The target is a protein from Actinomycetes that contains a polymerase nucleotidyl transferase domain, and the sequence here may be just one domain of it. The site of interest combines strand and helix surfaces with nearby loops.

Target sequence: MTIDFDTLMPQLRALCEKYDVVELSVFGSVARGSDGPDSDVDLLYLLKPDTQIGLEFFGFQEELEDLLGRKVDVVPKKYLHWFIRDAVLAEAKDLHVAA

The binder is an antibody Fv, numbered sequentially along each chain rather than by an antibody convention.

Starting sequences: VH: QVQLVQSGAEVKKPGSSVKVSCKASGGTFSKSLVSWVRQAPGQGLEWMGWIIPDYGITNYAQKFQGRVIITADESSNTAYMELNSLKSEDTAVYYCAKGRVNLIDNSSQGGGLNFPIWGQGTMVTVSS VL: DIVLTQTPLSLPVSLGDQASISCRSSQSLLQSDGNTYLHWYLQKPGQSPKLLIYKVSNRASGVPDRFSGSGSGTDFTLKISRVEAEDLGVYFCSQVSYDGVYTFGAGTKLELK

Structure prediction before any mutation:
Amino acid sequence: MTIDFDTLMPQLRALCEKYDVVELSVFGSVARGSDGPDSDVDLLYLLKPDTQIGLEFFGFQEELEDLLGRKVDVVPKKYLHWFIRDAVLAEAKDLHVAA
Amino acid sequence: QVQLVQSGAEVKKPGSSVKVSCKASGGTFSKSLVSWVRQAPGQGLEWMGWIIPDYGITNYAQKFQGRVIITADESSNTAYMELNSLKSEDTAVYYCAKGRVNLIDNSSQGGGLNFPIWGQGTMVTVSS
Amino acid sequence: DIVLTQTPLSLPVSLGDQASISCRSSQSLLQSDGNTYLHWYLQKPGQSPKLLIYKVSNRASGVPDRFSGSGSGTDFTLKISRVEAEDLGVYFCSQVSYDGVYTFGAGTKLELK
């Protein structure tokens, strides 16, 4: 991976806690290690049970982009389309899992 | 109007490999599902696999698993299909086809998981 | 893999006839999202396939209204209300299953008597 997630982990954890995100994973080219410097970062997220997605979700994506210095695409795990679900989940690598 | 332009016909020996290209002209592969489908002379259509270029995610027909590699280069709007260990029964026209895909459930924008746009086909002949 | 069985394999017609082509799947094509991903393509001689009908009954852009699709579950039908010369060729049904695997029917050749 061209991104050092280990170095950024404290800030990633803080953002996940701020937005009630209990799981954050990377998939796509970054997860496979085939990304270039301009590749999007594809992230899969799961909210706390019974948390509803509000307009604040836009802020989560923006703060992730500021942190990672890359364009970020955030995808809700709960609503992942059946066509691609197994393929995405098979390659996803956990970045954050709440205790 | 998006067109898919494929590389030219190829003649190959058994045991060799072929790599066919498929370039989007007048559009991009953004939010696209790109599939490879072949047709042996006088036969029906046979799905080989697909790629979602945005994410590099692939799926292959079981028959071709281990012999086919589908890739894409988003910067050049080109998808590729490589078929290894060629046999005479691999003689066919190879089509690329594309449609739209969305990762999120409930999208209706062109997400019928079908292929409205097809390349012109590439004849691959495998003979000794 | 889901098997699609098309009948008939050859359908001789006169111009102006109504034509009906059947596609039967080895299991239900209804997905958890409530959609049925059964599509129809026409391949004219020397040409690439062309999408005609998607998700059972929706006509693709530019497809005349003499083409209609129907069905549910495992049984599907493509109808042409009045066959024209440009409709001749091989018709394929197609599906995608929940594991992302596509299959095609063997094709139905619509040809003049």

Every structure and outcome below is a computed picture of the interface, and none is a laboratory measurement. Each design is compared with the parent sequence, meaning the best one so far. The starting antibody has no reliably predicted position on the target, so its residues have no known contacts.

## Design 1: heavy-chain 104

Valine goes in place of heavy-chain Ile104, in CDR-H3. Predicted binding is about the same, and the isoleucine stays. The valine, one carbon smaller, rests against the target's Pro76 and Tyr79, but these contacts bring no evident gain.

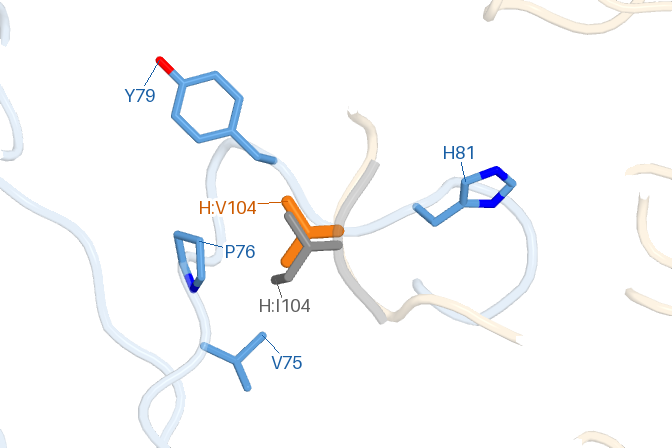
Valine in place of heavy-chain Ile104 near target Pro76 and Tyr79, with the old side chain gray, the new one orange and target residues blue. In every panel, a dashed line is a polar contact in that particular model; the text goes by what most predictions agree on, which may be fewer bonds.

## Design 2: heavy-chain 103, light-chain 31 and 37

Tyrosine replaces heavy-chain Leu103, while in CDR-L1 isoleucine replaces light-chain Gln31 and histidine replaces light-chain Tyr37. The design comes out behind in the prediction and is dropped. It also lacks a dependable pose, so contacts cannot explain the loss.

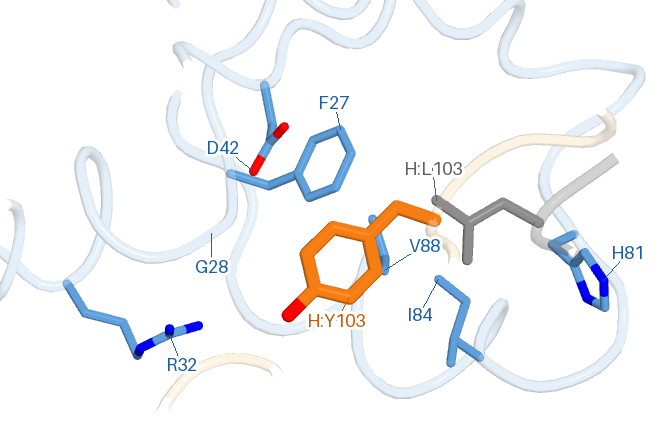
Tyrosine in place of heavy-chain Leu103, with target Phe27, His81, Ile84 and Val88.

## Design 3: heavy-chain 105

Next is tyrosine in place of heavy-chain Asp105, trading a CDR-H3 charge for an aromatic ring. The prediction hardly moves, the antibody's position remains uncertain, and the aspartate stays.

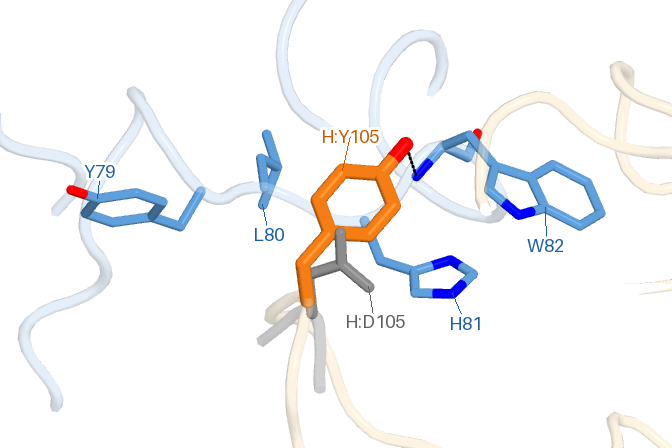
Tyrosine in place of heavy-chain Asp105, with target Tyr79, His81 and Trp82.

## Design 4: light-chain 97

In CDR-L3, leucine takes the place of light-chain Ser97. Binding is predicted to be little changed. The larger, nonpolar side chain yields no settled pose and is not kept.

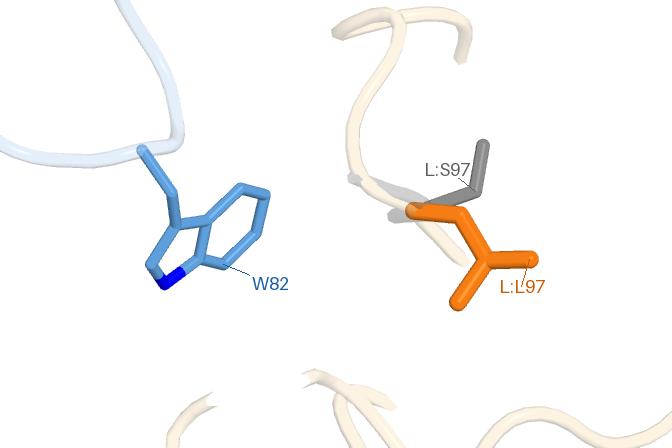
Leucine in place of light-chain Ser97, with target Trp82.

## Design 5: light-chain 98

Phenylalanine in place of light-chain Tyr98 removes a hydroxyl group. This design comes out level in the prediction, again without a trustworthy pose, and the parent sequence stands.

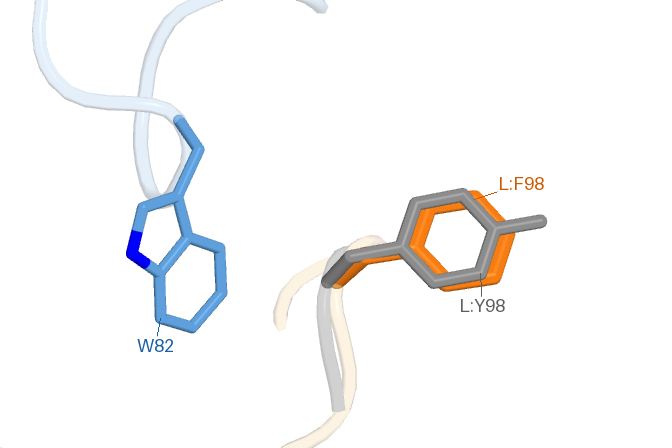
Phenylalanine in place of light-chain Tyr98, with target Trp82.

## Design 6: light-chain 31

Alanine goes in place of light-chain Gln31. The design is predicted to bind about as well as the parent sequence. The alanine touches target Trp82, but a methyl group offers little surface, and the glutamine is retained.

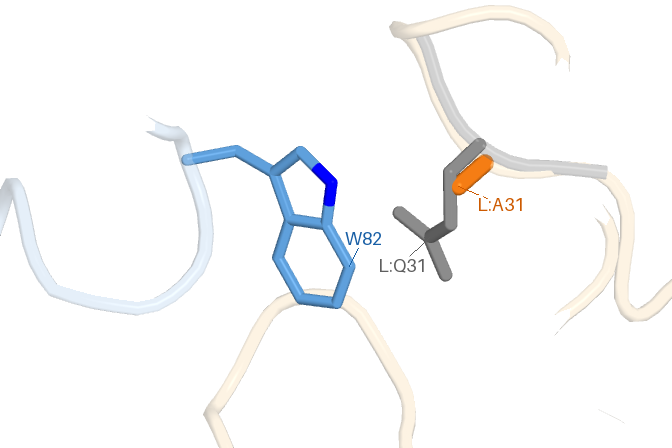
Alanine in place of light-chain Gln31, with target Trp82.

## Design 7: heavy-chain 102

Proline takes the place of heavy-chain Asn102, in CDR-H3. The mutation is predicted to strengthen binding and enters the parent sequence. There is now a credible pose, with the proline against target His81. Proline restricts the backbone, so it may hold the loop in a shape that suits the site.

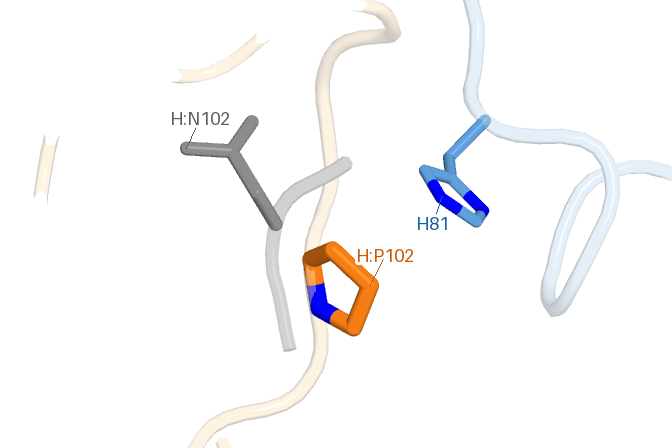
Proline in place of heavy-chain Asn102, with target His81.

## Design 8: heavy-chain 103

Phenylalanine goes in place of heavy-chain Leu103, whose backbone hydrogen-bonds to that of target His81. This design comes out ahead in the prediction and is carried forward.

The backbone bond survives, and the ring nestles against target Phe27, Ile84 and Val88. Heavy-chain Tyr55 also gains contact with target Ala87 and a hydrogen bond to Glu91. The ring probably fills a hydrophobic patch that leucine covers poorly. Tyrosine here in design 2 is no clean comparison, since it came with two other mutations and without the proline.

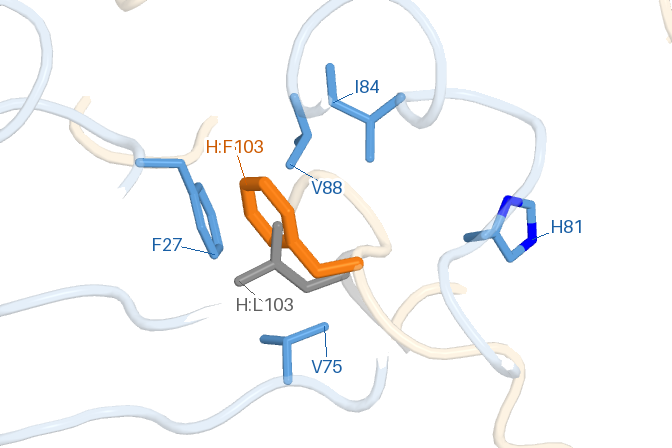
Phenylalanine in place of heavy-chain Leu103, with target Phe27, His81, Ile84 and Val88.

## Design 9: heavy-chain 55, 57 and 102

The heavy chain receives isoleucine in place of Tyr55, alanine in place of Ile57 and leucine in place of Pro102. In CDR-H2, Tyr55 lies against target Ile84, Ala87 and Glu91, hydrogen-bonding to the last, and Ile57 grazes Ala87. Pro102 touches target His81 and Phe83.

The combination is predicted to bind worse and is discarded. The pose becomes unreliable, perhaps because CDR-H2 contacts and CDR-H3 rigidity are lost together.

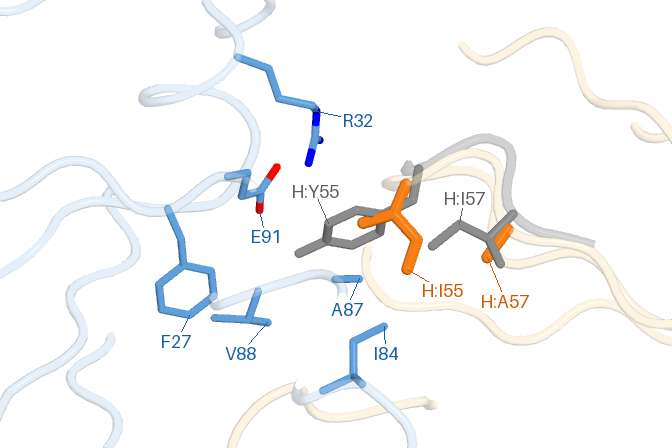
Isoleucine and alanine in place of heavy-chain Tyr55 and Ile57, laid onto the parent pose near target Ile84, Ala87 and Glu91.

## Design 10: heavy-chain 54 and 113, light-chain 98

Serine replaces heavy-chain Asp54, whose backbone hydrogen-bonds to target Arg32. Phenylalanine replaces heavy-chain Leu113, which meets target Trp82 and Phe83, and valine replaces light-chain Tyr98, another neighbor of Trp82.

Together they are predicted to weaken binding greatly, and none is kept. No convincing pose remains. Reshaping two contacts around Trp82 may spoil the fit, although the three effects cannot be separated.

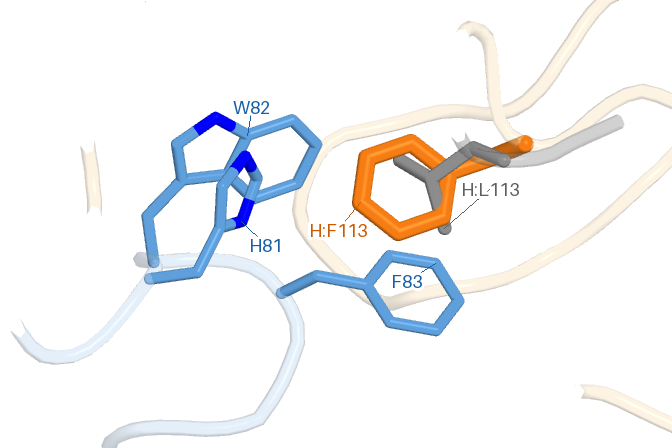
Phenylalanine in place of heavy-chain Leu113, with target His81, Trp82 and Phe83.

## Design 11: heavy-chain 101 and 102, light-chain 37

Tryptophans replace heavy-chain Val101, which touches target Ile84, and Pro102, which touches His81 and Phe83. Leucine replaces light-chain Tyr37, which hydrogen-bonds to target His81 and leans on Trp82. The design falls behind in the prediction and is set aside.

The antibody shifts. Heavy-chain Trp101 occupies the target's Phe27, Ile84 and Val88 patch, heavy-chain Trp102 reaches Val75, and light-chain Leu37 only brushes His81. Despite some new contacts elsewhere, heavy-chain Phe103 loses both Phe27 and its backbone bond to His81. The bulky rings seem to displace a well-fitted arrangement, though the missing tyrosine may also matter.

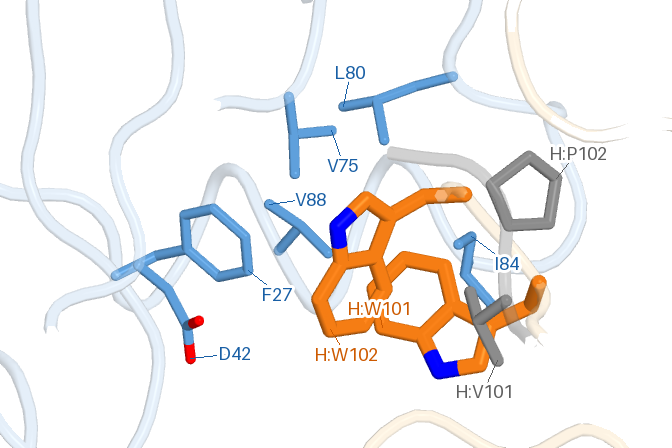
Tryptophans in place of heavy-chain Val101 and Pro102 near target Phe27, Val75, Ile84 and Val88, with the old binder laid onto the new pose.

## Design 12: heavy-chain 105

Glutamate goes in place of heavy-chain Asp105, which makes a backbone-to-backbone hydrogen bond with target Tyr79. The design is predicted to bind far better and becomes the parent sequence.

Glutamate keeps that bond, lies along target Tyr79 and His81, and forms a salt bridge with Arg85. One extra methylene apparently brings the charge within reach of the arginine. The tyrosine of design 3, tried on the starting sequence, had length but no charge.

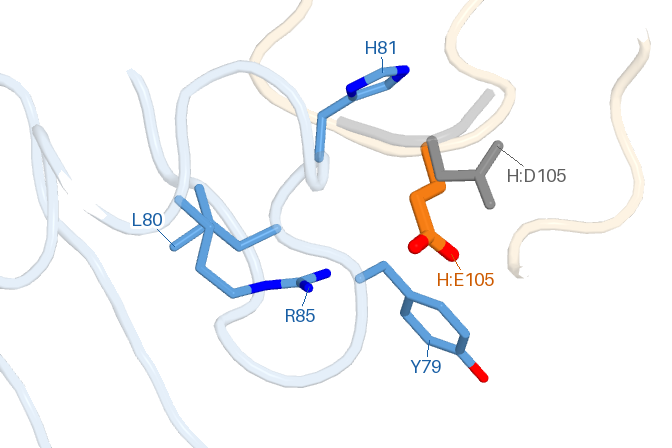
Glutamate in place of heavy-chain Asp105, with target Tyr79, His81 and Arg85.

## Design 13: heavy-chain 104, light-chain 35 and 100

Valine replaces heavy-chain Ile104, which sits on target Val75 and Pro76. Aspartate replaces light-chain Asn35, which has no lasting target contact, and lysine replaces light-chain Gly100, which just reaches target Phe83. The set is predicted to strengthen binding, and all three are kept.

The valine preserves the old contacts, and the aspartate makes no steady ones. The lysine lies against target Phe83 and hydrogen-bonds to its backbone. In the heavy chain, Ile52 gains contact with Phe83 as Pro102 loses it, and Glu105 bonds to the backbone of target Trp82. Lysine is a plausible contributor, but no design isolates it.

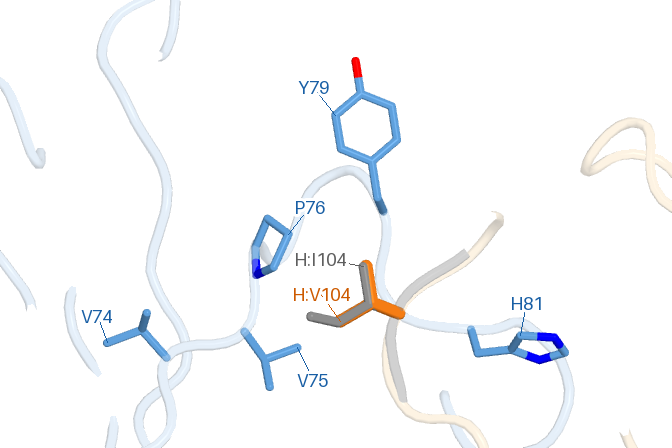
Valine in place of heavy-chain Ile104, with target Val75 and Pro76.

## Design 14: heavy-chain 102

Leucine goes in place of heavy-chain Pro102, which touches target His81. Binding is predicted to weaken, so the proline stays. Leucine still meets His81, and light-chain Asp33 even gains a hydrogen bond to it. Contacts therefore do not explain the loss, which supports the inference that proline matters for loop shape.

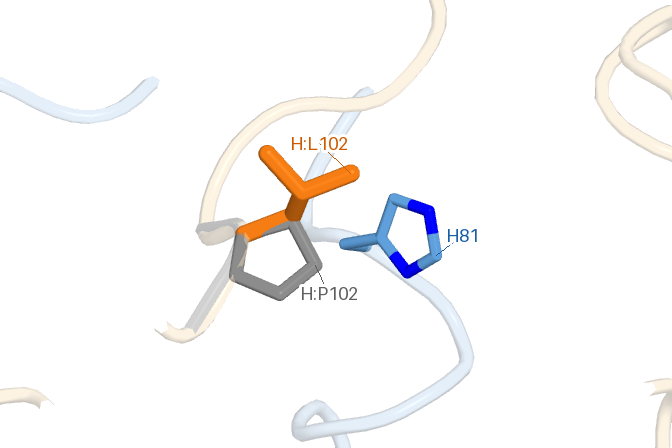
Leucine in place of heavy-chain Pro102, with target His81.

## Design 15: heavy-chain 54

Glutamate takes the place of heavy-chain Asp54, now in only faint contact with target Arg32. The prediction is essentially a tie, leaving the parent sequence unchanged. Glutamate lies against Arg32 and forms a salt bridge with it, but also approaches target Asp42. Attraction and repulsion may cancel.

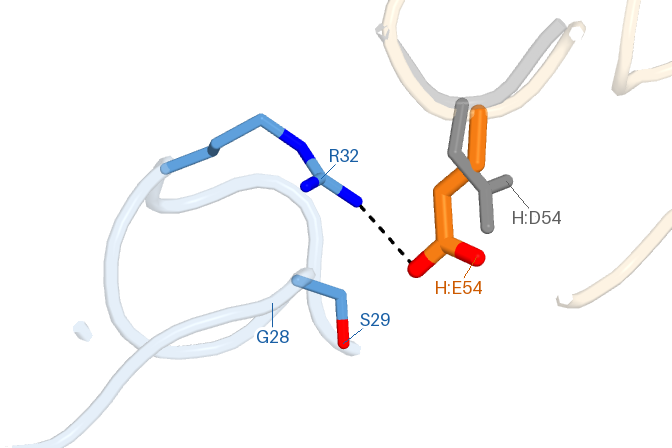
Glutamate in place of heavy-chain Asp54, with target Arg32.

## Design 16: heavy-chain 55

Valine goes in place of heavy-chain Tyr55, which covers target Ile84, Ala87 and Glu91 and hydrogen-bonds to that glutamate. This design is predicted to bind worse and is not adopted.

Valine touches target Phe27 instead. Despite small gains nearby, heavy-chain Asp54 nears the like charge of target Asp42, and heavy-chain Phe103, Val104 and Glu105 lose packing against target Val88, Val75 and Tyr79, respectively. Tyrosine's reach and hydroxyl probably help seat the whole antibody, consistent with design 9.

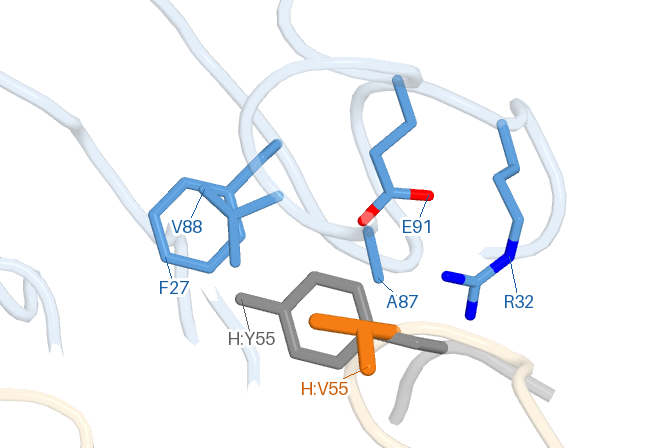
Valine in place of heavy-chain Tyr55 near target Phe27, Ala87 and Glu91, with the old binder laid onto the new pose.

## What the predictions favor

The best overall is design 13, which has a confidently modelled interface and is predicted to bind far better than the start. It carries heavy-chain Pro102, Phe103, Val104 and Glu105, with light-chain Asp35 and Lys100.

Final sequences: VH: QVQLVQSGAEVKKPGSSVKVSCKASGGTFSKSLVSWVRQAPGQGLEWMGWIIPDYGITNYAQKFQGRVIITADESSNTAYMELNSLKSEDTAVYYCAKGRVPFVENSSQGGGLNFPIWGQGTMVTVSS VL: DIVLTQTPLSLPVSLGDQASISCRSSQSLLQSDGDTYLHWYLQKPGQSPKLLIYKVSNRASGVPDRFSGSGSGTDFTLKISRVEAEDLGVYFCSQVSYDKVYTFGAGTKLELK

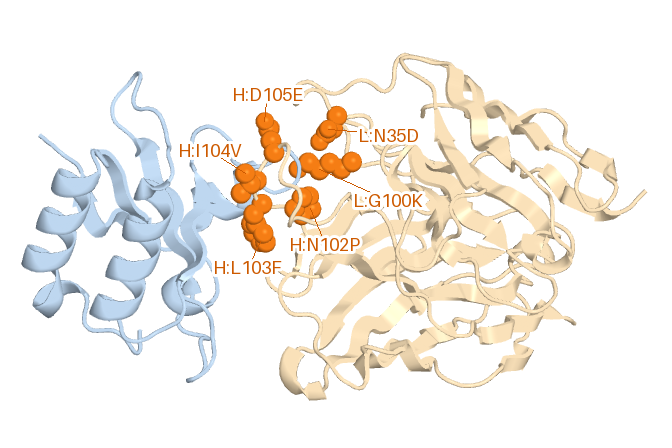
The final complex, with the target pale blue, the binder pale orange and side chains that differ from the start as orange spheres.

The predictions favor a CDR-H3 that forms backbone hydrogen bonds with target Tyr79 and His81. In the heavy chain, that means proline at 102, phenylalanine at 103 for the target's Phe27, Ile84 and Val88 patch, a branched hydrophobic residue at 104 for Val75 and Pro76, and glutamate at 105 to reach Arg85. Heavy-chain Tyr55 supplies both a ring and a hydrogen bond to target Glu91, and heavy-chain Lys31, never varied, pairs with target Asp42 and Asp73.

Both chains enclose the target's exposed aromatic residues. Trp82 meets light-chain Gln31, Asp33, Tyr37 and Tyr98, while Phe83 meets heavy-chain Leu33, Trp50 and Ile52 and light-chain Lys100. Heavy-chain Leu113 touches both.

The predictions disfavor giving up heavy-chain Pro102 or shrinking heavy-chain Tyr55. More tentatively, they argue against crowding CDR-H3 with tryptophans, reshaping several contacts around target Trp82 at once, and placing negative charge beside target Asp42.